# Designing a nanobody against a ThiamineS protein

The target is a ThiamineS protein from Pseudomonadota, possibly a single domain of it: MPRLTIAPNLRRHVDCPPLQLDGGTVGEVLRAAWQHSPRLQGYVLDEQGAVRQHVMVFVNGQRIHDRLGLSDAVAPADEVQIFQALTGG

The starting nanobody, numbered sequentially along its chain: QVQLQESGGGLVQAGGSLRLSCAVSGIISDIEIDYWYRQAPGKQRELVAIIADQGIIIYADSAKGRFTISRDNTKNTVYLQMDNLKPEDTAVYYCNAQDDDDDYWGQGTQVTVSS

Every structure and outcome here is a computed prediction, and none has been checked by experiment.

## The binder's three CDR loops

Q: After I33F/I58Y, is the binder predicted to attach to the target better than before?

A: No, about as before. Aromatic rings in CDR1 and CDR2 offer more surface for packing, but neither this variant nor the start can be placed reliably on the target. The start remains the running best.

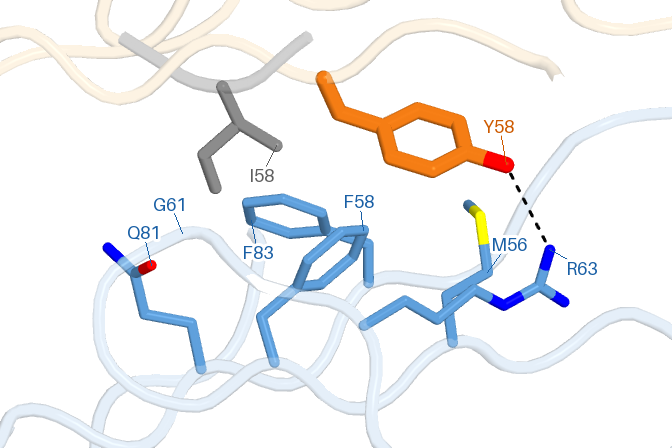
I58Y near target M56, F58, R63 and F83, with the old side chain gray, the new one orange and target residues blue. In every panel, a dashed line is a polar contact in that particular model; the description keeps to bonds found in a majority of the models.

Q: If Y35H/D103N were built, would we expect it to outbind the running best?

A: Probably not; it would fall short. CDR1 gets a smaller, more polar ring and CDR3 loses a negative charge. The binding position stays uncertain, so contacts cannot explain the drop.

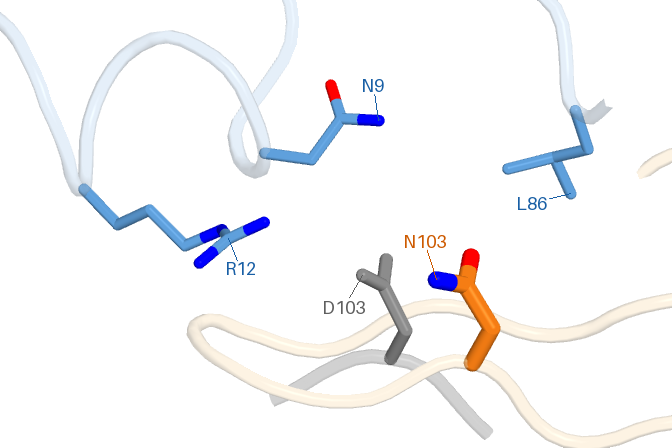
D103N with target N9, R12 and L86.

Q: If we swap in I50F/Q98L, does the modelled grip change?

A: Yes, it loosens. CDR2 gains bulk and CDR3 trades an amide for a hydrocarbon, again with no dependable picture of the complex to show why that hurts.

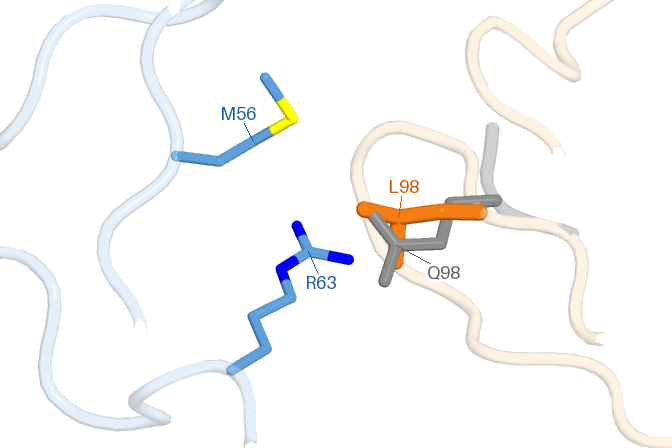
Q98L near target M56 and R63, with the old binder laid onto the new pose.

Q: My budget only covers predicted gains in binding. Does I58E/D102Q qualify?

A: It doesn't; predicted binding is flat. Contacts do emerge: in CDR2, E58 rests against target F58 and forms a salt bridge with target R63, while in CDR3, Q102 makes a backbone hydrogen bond to target R12. They bring no net gain, and the start is kept.

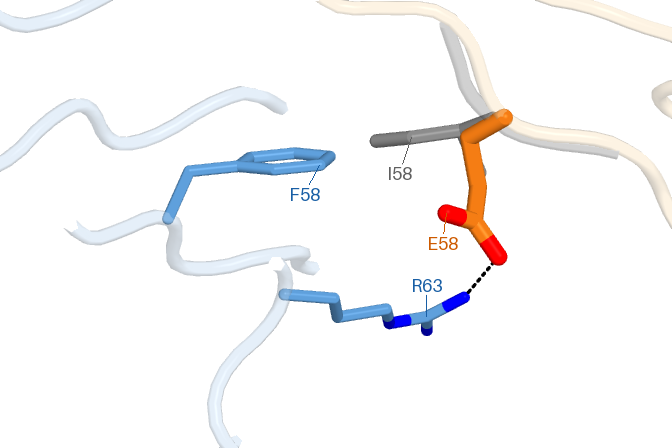
I58E with target F58 and R63, the old binder laid onto the new pose.

Q: Do the predictions say Q98F/D99W favours or disfavours binding?

A: It disfavours binding. Two polar CDR3 residues become large aromatics, and the binder still has no well-defined placement from which to read a cause.

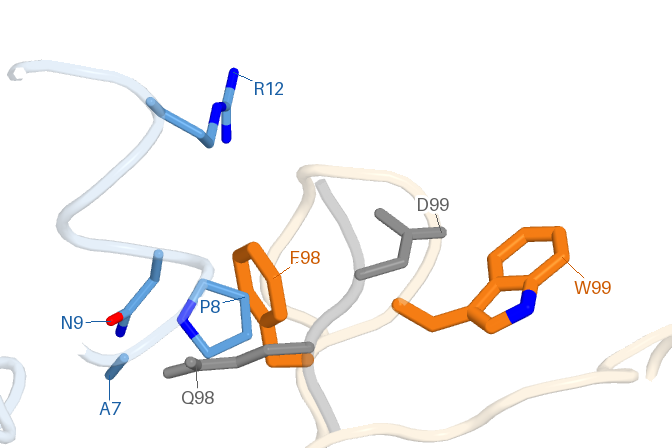
Q98F/D99W with target A7, P8, N9 and R12.

## The target's strands and nearby loops

Q: Is the binder predicted to attach better after I56R/I57R?

A: Yes, it attaches better, and this becomes the running best. The binder now settles into a defined position. In CDR2, R56 forms a salt bridge with target E79 and hydrogen bonds to target Q81 and the backbone of target N60. An arginine suits this polar, acidic patch as isoleucine cannot. Its neighbour R57 makes no lasting contact, so R56 is the likelier contributor, though the two arrive together.

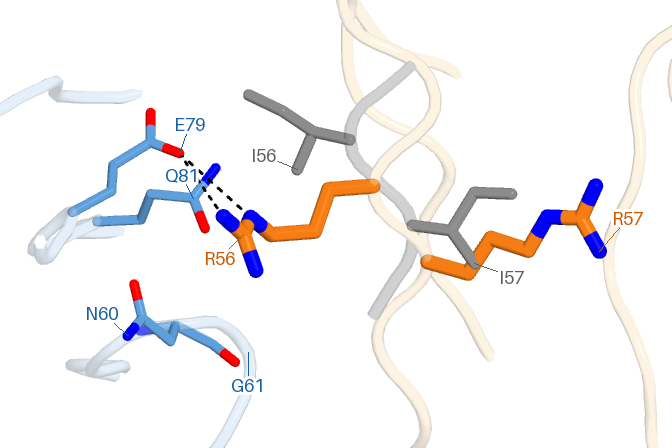
I56R/I57R with target N60, G61, E79 and Q81.

Q: Would Y35G/D101G be expected to beat the running best?

A: Probably not; it would fall far short, and the defined placement disappears. Binder Y35 only grazes target A7 and F83, and binder D101 only grazes target R12. Such light contacts hardly explain the loss. Two glycines may instead remove internal support and loosen the loops.

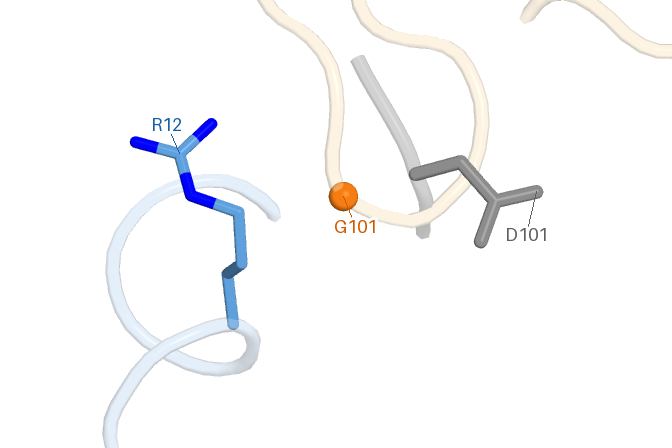
D101G with target R12.

Q: With I33T/I58Y swapped in, does the modelled binder hold on any differently?

A: Yes, it holds on better, making this the running best. Binder I58 lies against target F58 and F83, and Y58 keeps both while reaching target G61 and Q81. A broad ring with a polar tip plausibly suits this mix of aromatic and polar groups.

The smaller binder T33 keeps target P8 but gives up A7 and F83. Elsewhere, framework R45 gains a hydrogen bond to the backbone of target L86, and binder R56 loses its bond to target N60. I58Y brought no gain in its earlier pairing, so any benefit seems to depend on context.

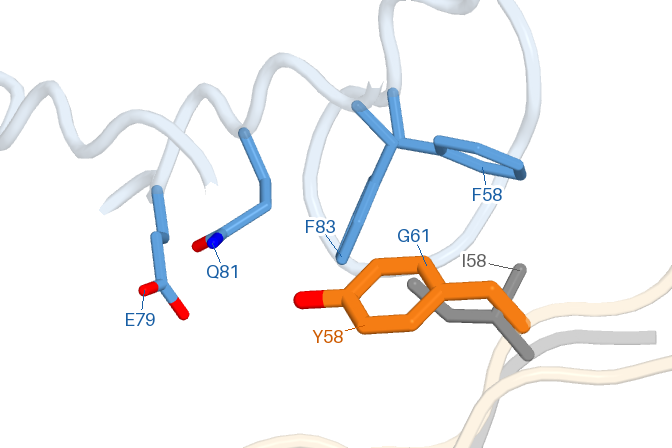
I58Y with target F58, G61, E79, Q81 and F83.

Q: Does E32D/R56T earn a place in a budget reserved for predicted improvements?

A: It doesn't; predicted binding goes down. In CDR1, E32 lies against target P8 and pairs with target R11, whereas the shorter D32 only brushes them. Binder T56 meets target G61 and hydrogen-bonds to Q81, but cannot replace the salt bridge to E79.

Binder Y58 also slips off target G61 and Q81, and binder R45 loses its hydrogen bond. New packing against target M56 and F83 apparently cannot make up for all this, including two lost charge pairs.

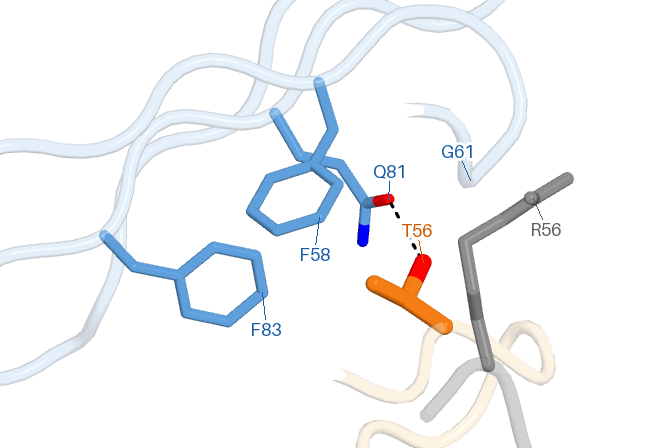
R56T near target F58, G61, Q81 and F83, with the old binder laid onto the new pose.

## CDR3 and target R12

Q: Is R57E/D102E computed to favour or disfavour binding?

A: It does neither, so the running best stands. Binder R57 only skims target G61, and E57 has no persistent contact, which may be why a charge reversal is tolerated. Binder E102 keeps the backbone hydrogen bond that D102 makes to target R12.

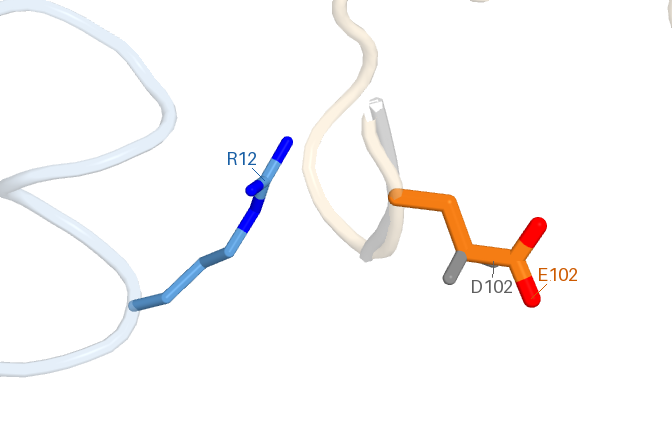
D102E with target R12.

Q: Should we expect better attachment after D102S/D103E?

A: No, it attaches less well. Binder S102 loses the backbone bond to target R12. Binder E103 retains D103's salt bridge to that arginine, but not its packing against target L86. Binder D100 and R45 also lose hydrogen bonds, while binder Q98 gains one to the backbone of target N9. The loop probably shifts, so keeping the charge at 103 is not enough.

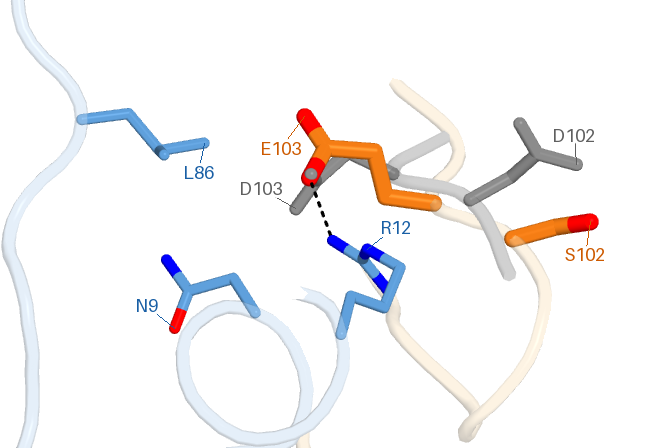
D102S/D103E with target N9, R12 and L86.

## The surface around target P8, R12 and F83

Q: Built and tested, would T33I/Y58L be likely to beat the running best?

A: Probably not; it is predicted to fall short. Binder I33 recovers target A7 and F83 alongside P8. Binder L58 keeps target F58, G61 and F83 but misses Q81. This nearly reverses I33T/I58Y, and suggests that tyrosine's reach matters more than the extra packing from isoleucine.

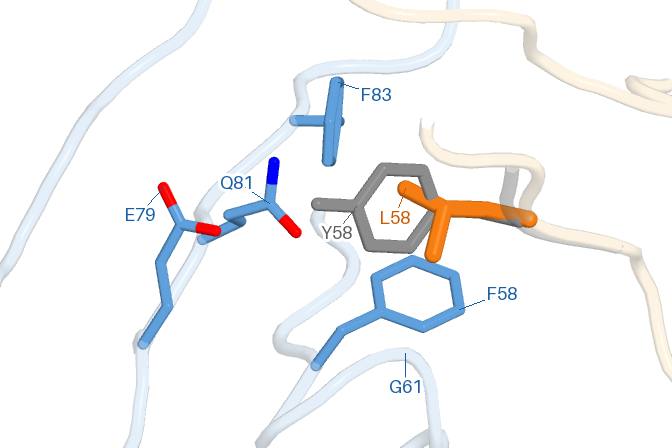
Y58L with target F58, G61, E79, Q81 and F83.

Q: Does swapping in E32V/Q98T alter the predicted hold?

A: Yes, it weakens. Binder V32 leaves the interface, surrendering E32's contact with target P8 and salt bridge to R11. Binder Q98 spans target P8 and N9, but T98 reaches only N9, and binder R45 again loses its hydrogen bond. Both new side chains may be too short for this helical patch.

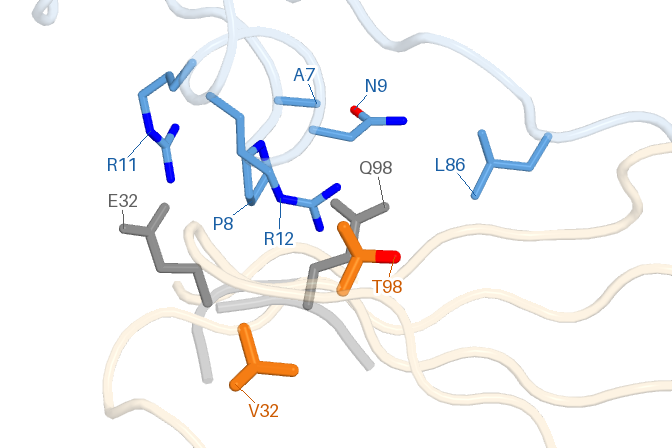
E32V/Q98T with target A7, P8, N9, R11, R12 and L86.

Q: I can only pay for variants expected to bind better. Is R57N/D99E one?

A: It isn't; predicted binding drops sharply, and the placement becomes unreliable. Binder position 57 has already tolerated glutamate, so suspicion falls on D99, whose backbone bonds to target R12. Its short side chain may help shape CDR3, though this pair cannot establish that.

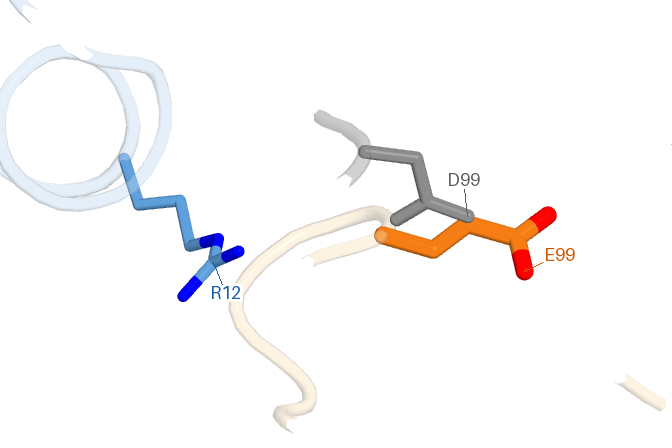
D99E with target R12, the variant laid onto the earlier design's pose.

Q: In the model, does I50P/D100L favour or disfavour binding?

A: It strongly disfavours binding, leaving no trustworthy placement. Binder I50 sits against target F83, while binder D100 pairs with target R11 and bonds to R12 through its backbone. Proline could distort the start of CDR2, and leucine might crowd the arginines. Either could be responsible.

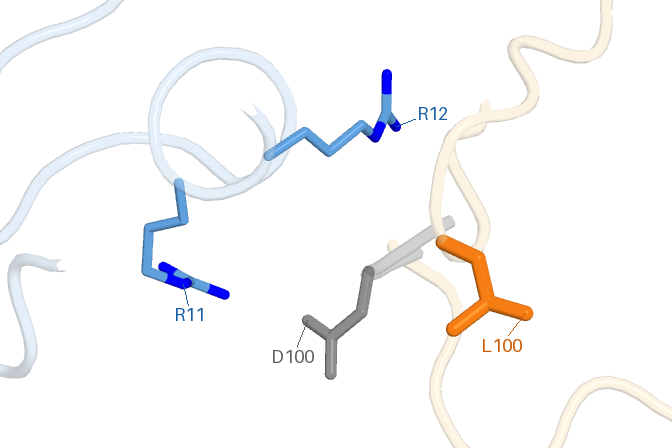
D100L with target R11 and R12, the variant laid onto the earlier design's pose.

Q: Is attachment predicted to improve after Y58I/Q98L?

A: No, it attaches far less well, and its position is no longer clear. The substitutions remove binder Y58's broad contact with the target's strands and binder Q98's amide beside target P8 and N9. An earlier running best held its position with I58, which hints that Q98L, or the combination, does the damage.

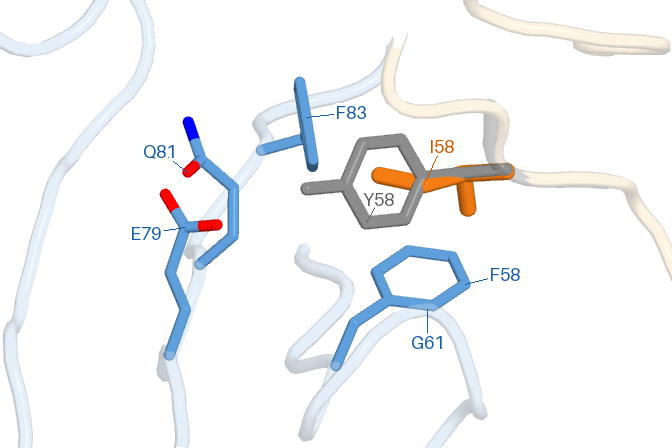
Y58I with target F58, G61, E79, Q81 and F83, the variant laid onto the earlier design's pose.

Q: Assuming T33F/D100A were built, would it be expected to beat the running best?

A: Most likely, yes, by a wide margin, and it is carried forward. Binder F33 keeps target P8 and adds F83, plausibly bridging the two rings. Binder A100 sacrifices the salt bridge to target R11 but keeps the backbone bond to R12. Binder D101 gains a backbone bond to R12 too, and binder Y58 now hydrogen-bonds to target E79.

Neither substitution can claim the gain alone. F33 and Y58 did not help the starting design, so they seem to need the other changes around them.

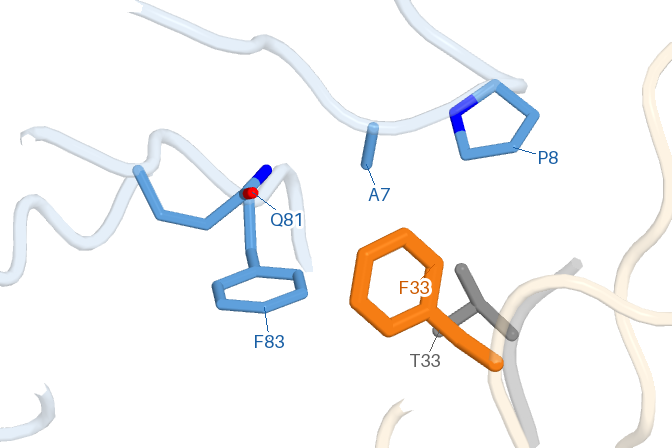
T33F with target A7, P8, Q81 and F83.

## What the target wants from a binder

The overall best design carries I33F/I56R/I57R/I58Y/D100A. It has a confidently modelled interface and is predicted to bind far better than the start.

Its sequence is: QVQLQESGGGLVQAGGSLRLSCAVSGIISDIEFDYWYRQAPGKQRELVAIIADQGRRYYADSAKGRFTISRDNTKNTVYLQMDNLKPEDTAVYYCNAQDADDDYWGQGTQVTVSS

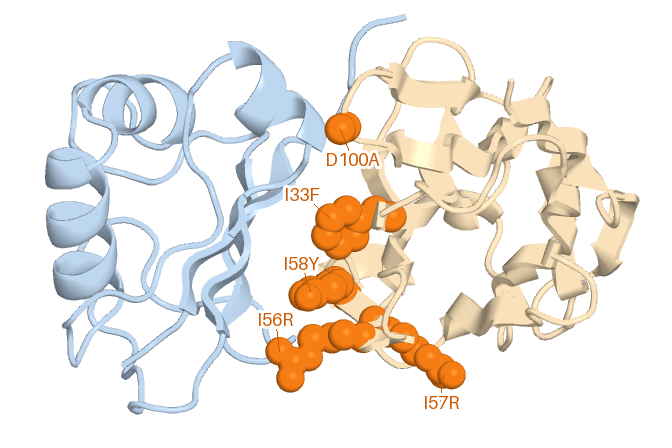
The final complex, with the target pale blue, the binder pale orange and side chains that differ from the start as orange spheres.

On the target's strands, the predictions favour aromatic and hydrophobic cover for F83, supplied by binder F33, Y35, I50 and Y58. Target E79 suits a long positive side chain at binder position 56 and a tyrosine hydroxyl at 58. Binder position 57 contributes little direct contact.

At the target's helical patch, they favour glutamate at binder position 32 to reach target R11, and glutamine at 98 against target P8 and N9. Target R12 is held by backbone bonds from binder residues 99 to 102 and a salt bridge from binder D103. Loop shape appears to matter more here than maximal charge, since alanine serves at 100.

The framework completes the modelled interface. Binder Y37, R45 and W105 surround target L86, binder L47 meets target M56, and binder D61 and K64 engage target R63 and Q62, respectively.

The predictions argue against shortening binder residues 32 and 56, replacing Y58 with an aliphatic residue, introducing glycine or proline at the sites tried, or putting large hydrophobic residues at 98 to 100. Even D99E and D103E appear in weaker variants. Because every substitution comes paired with another, these preferences remain inferences.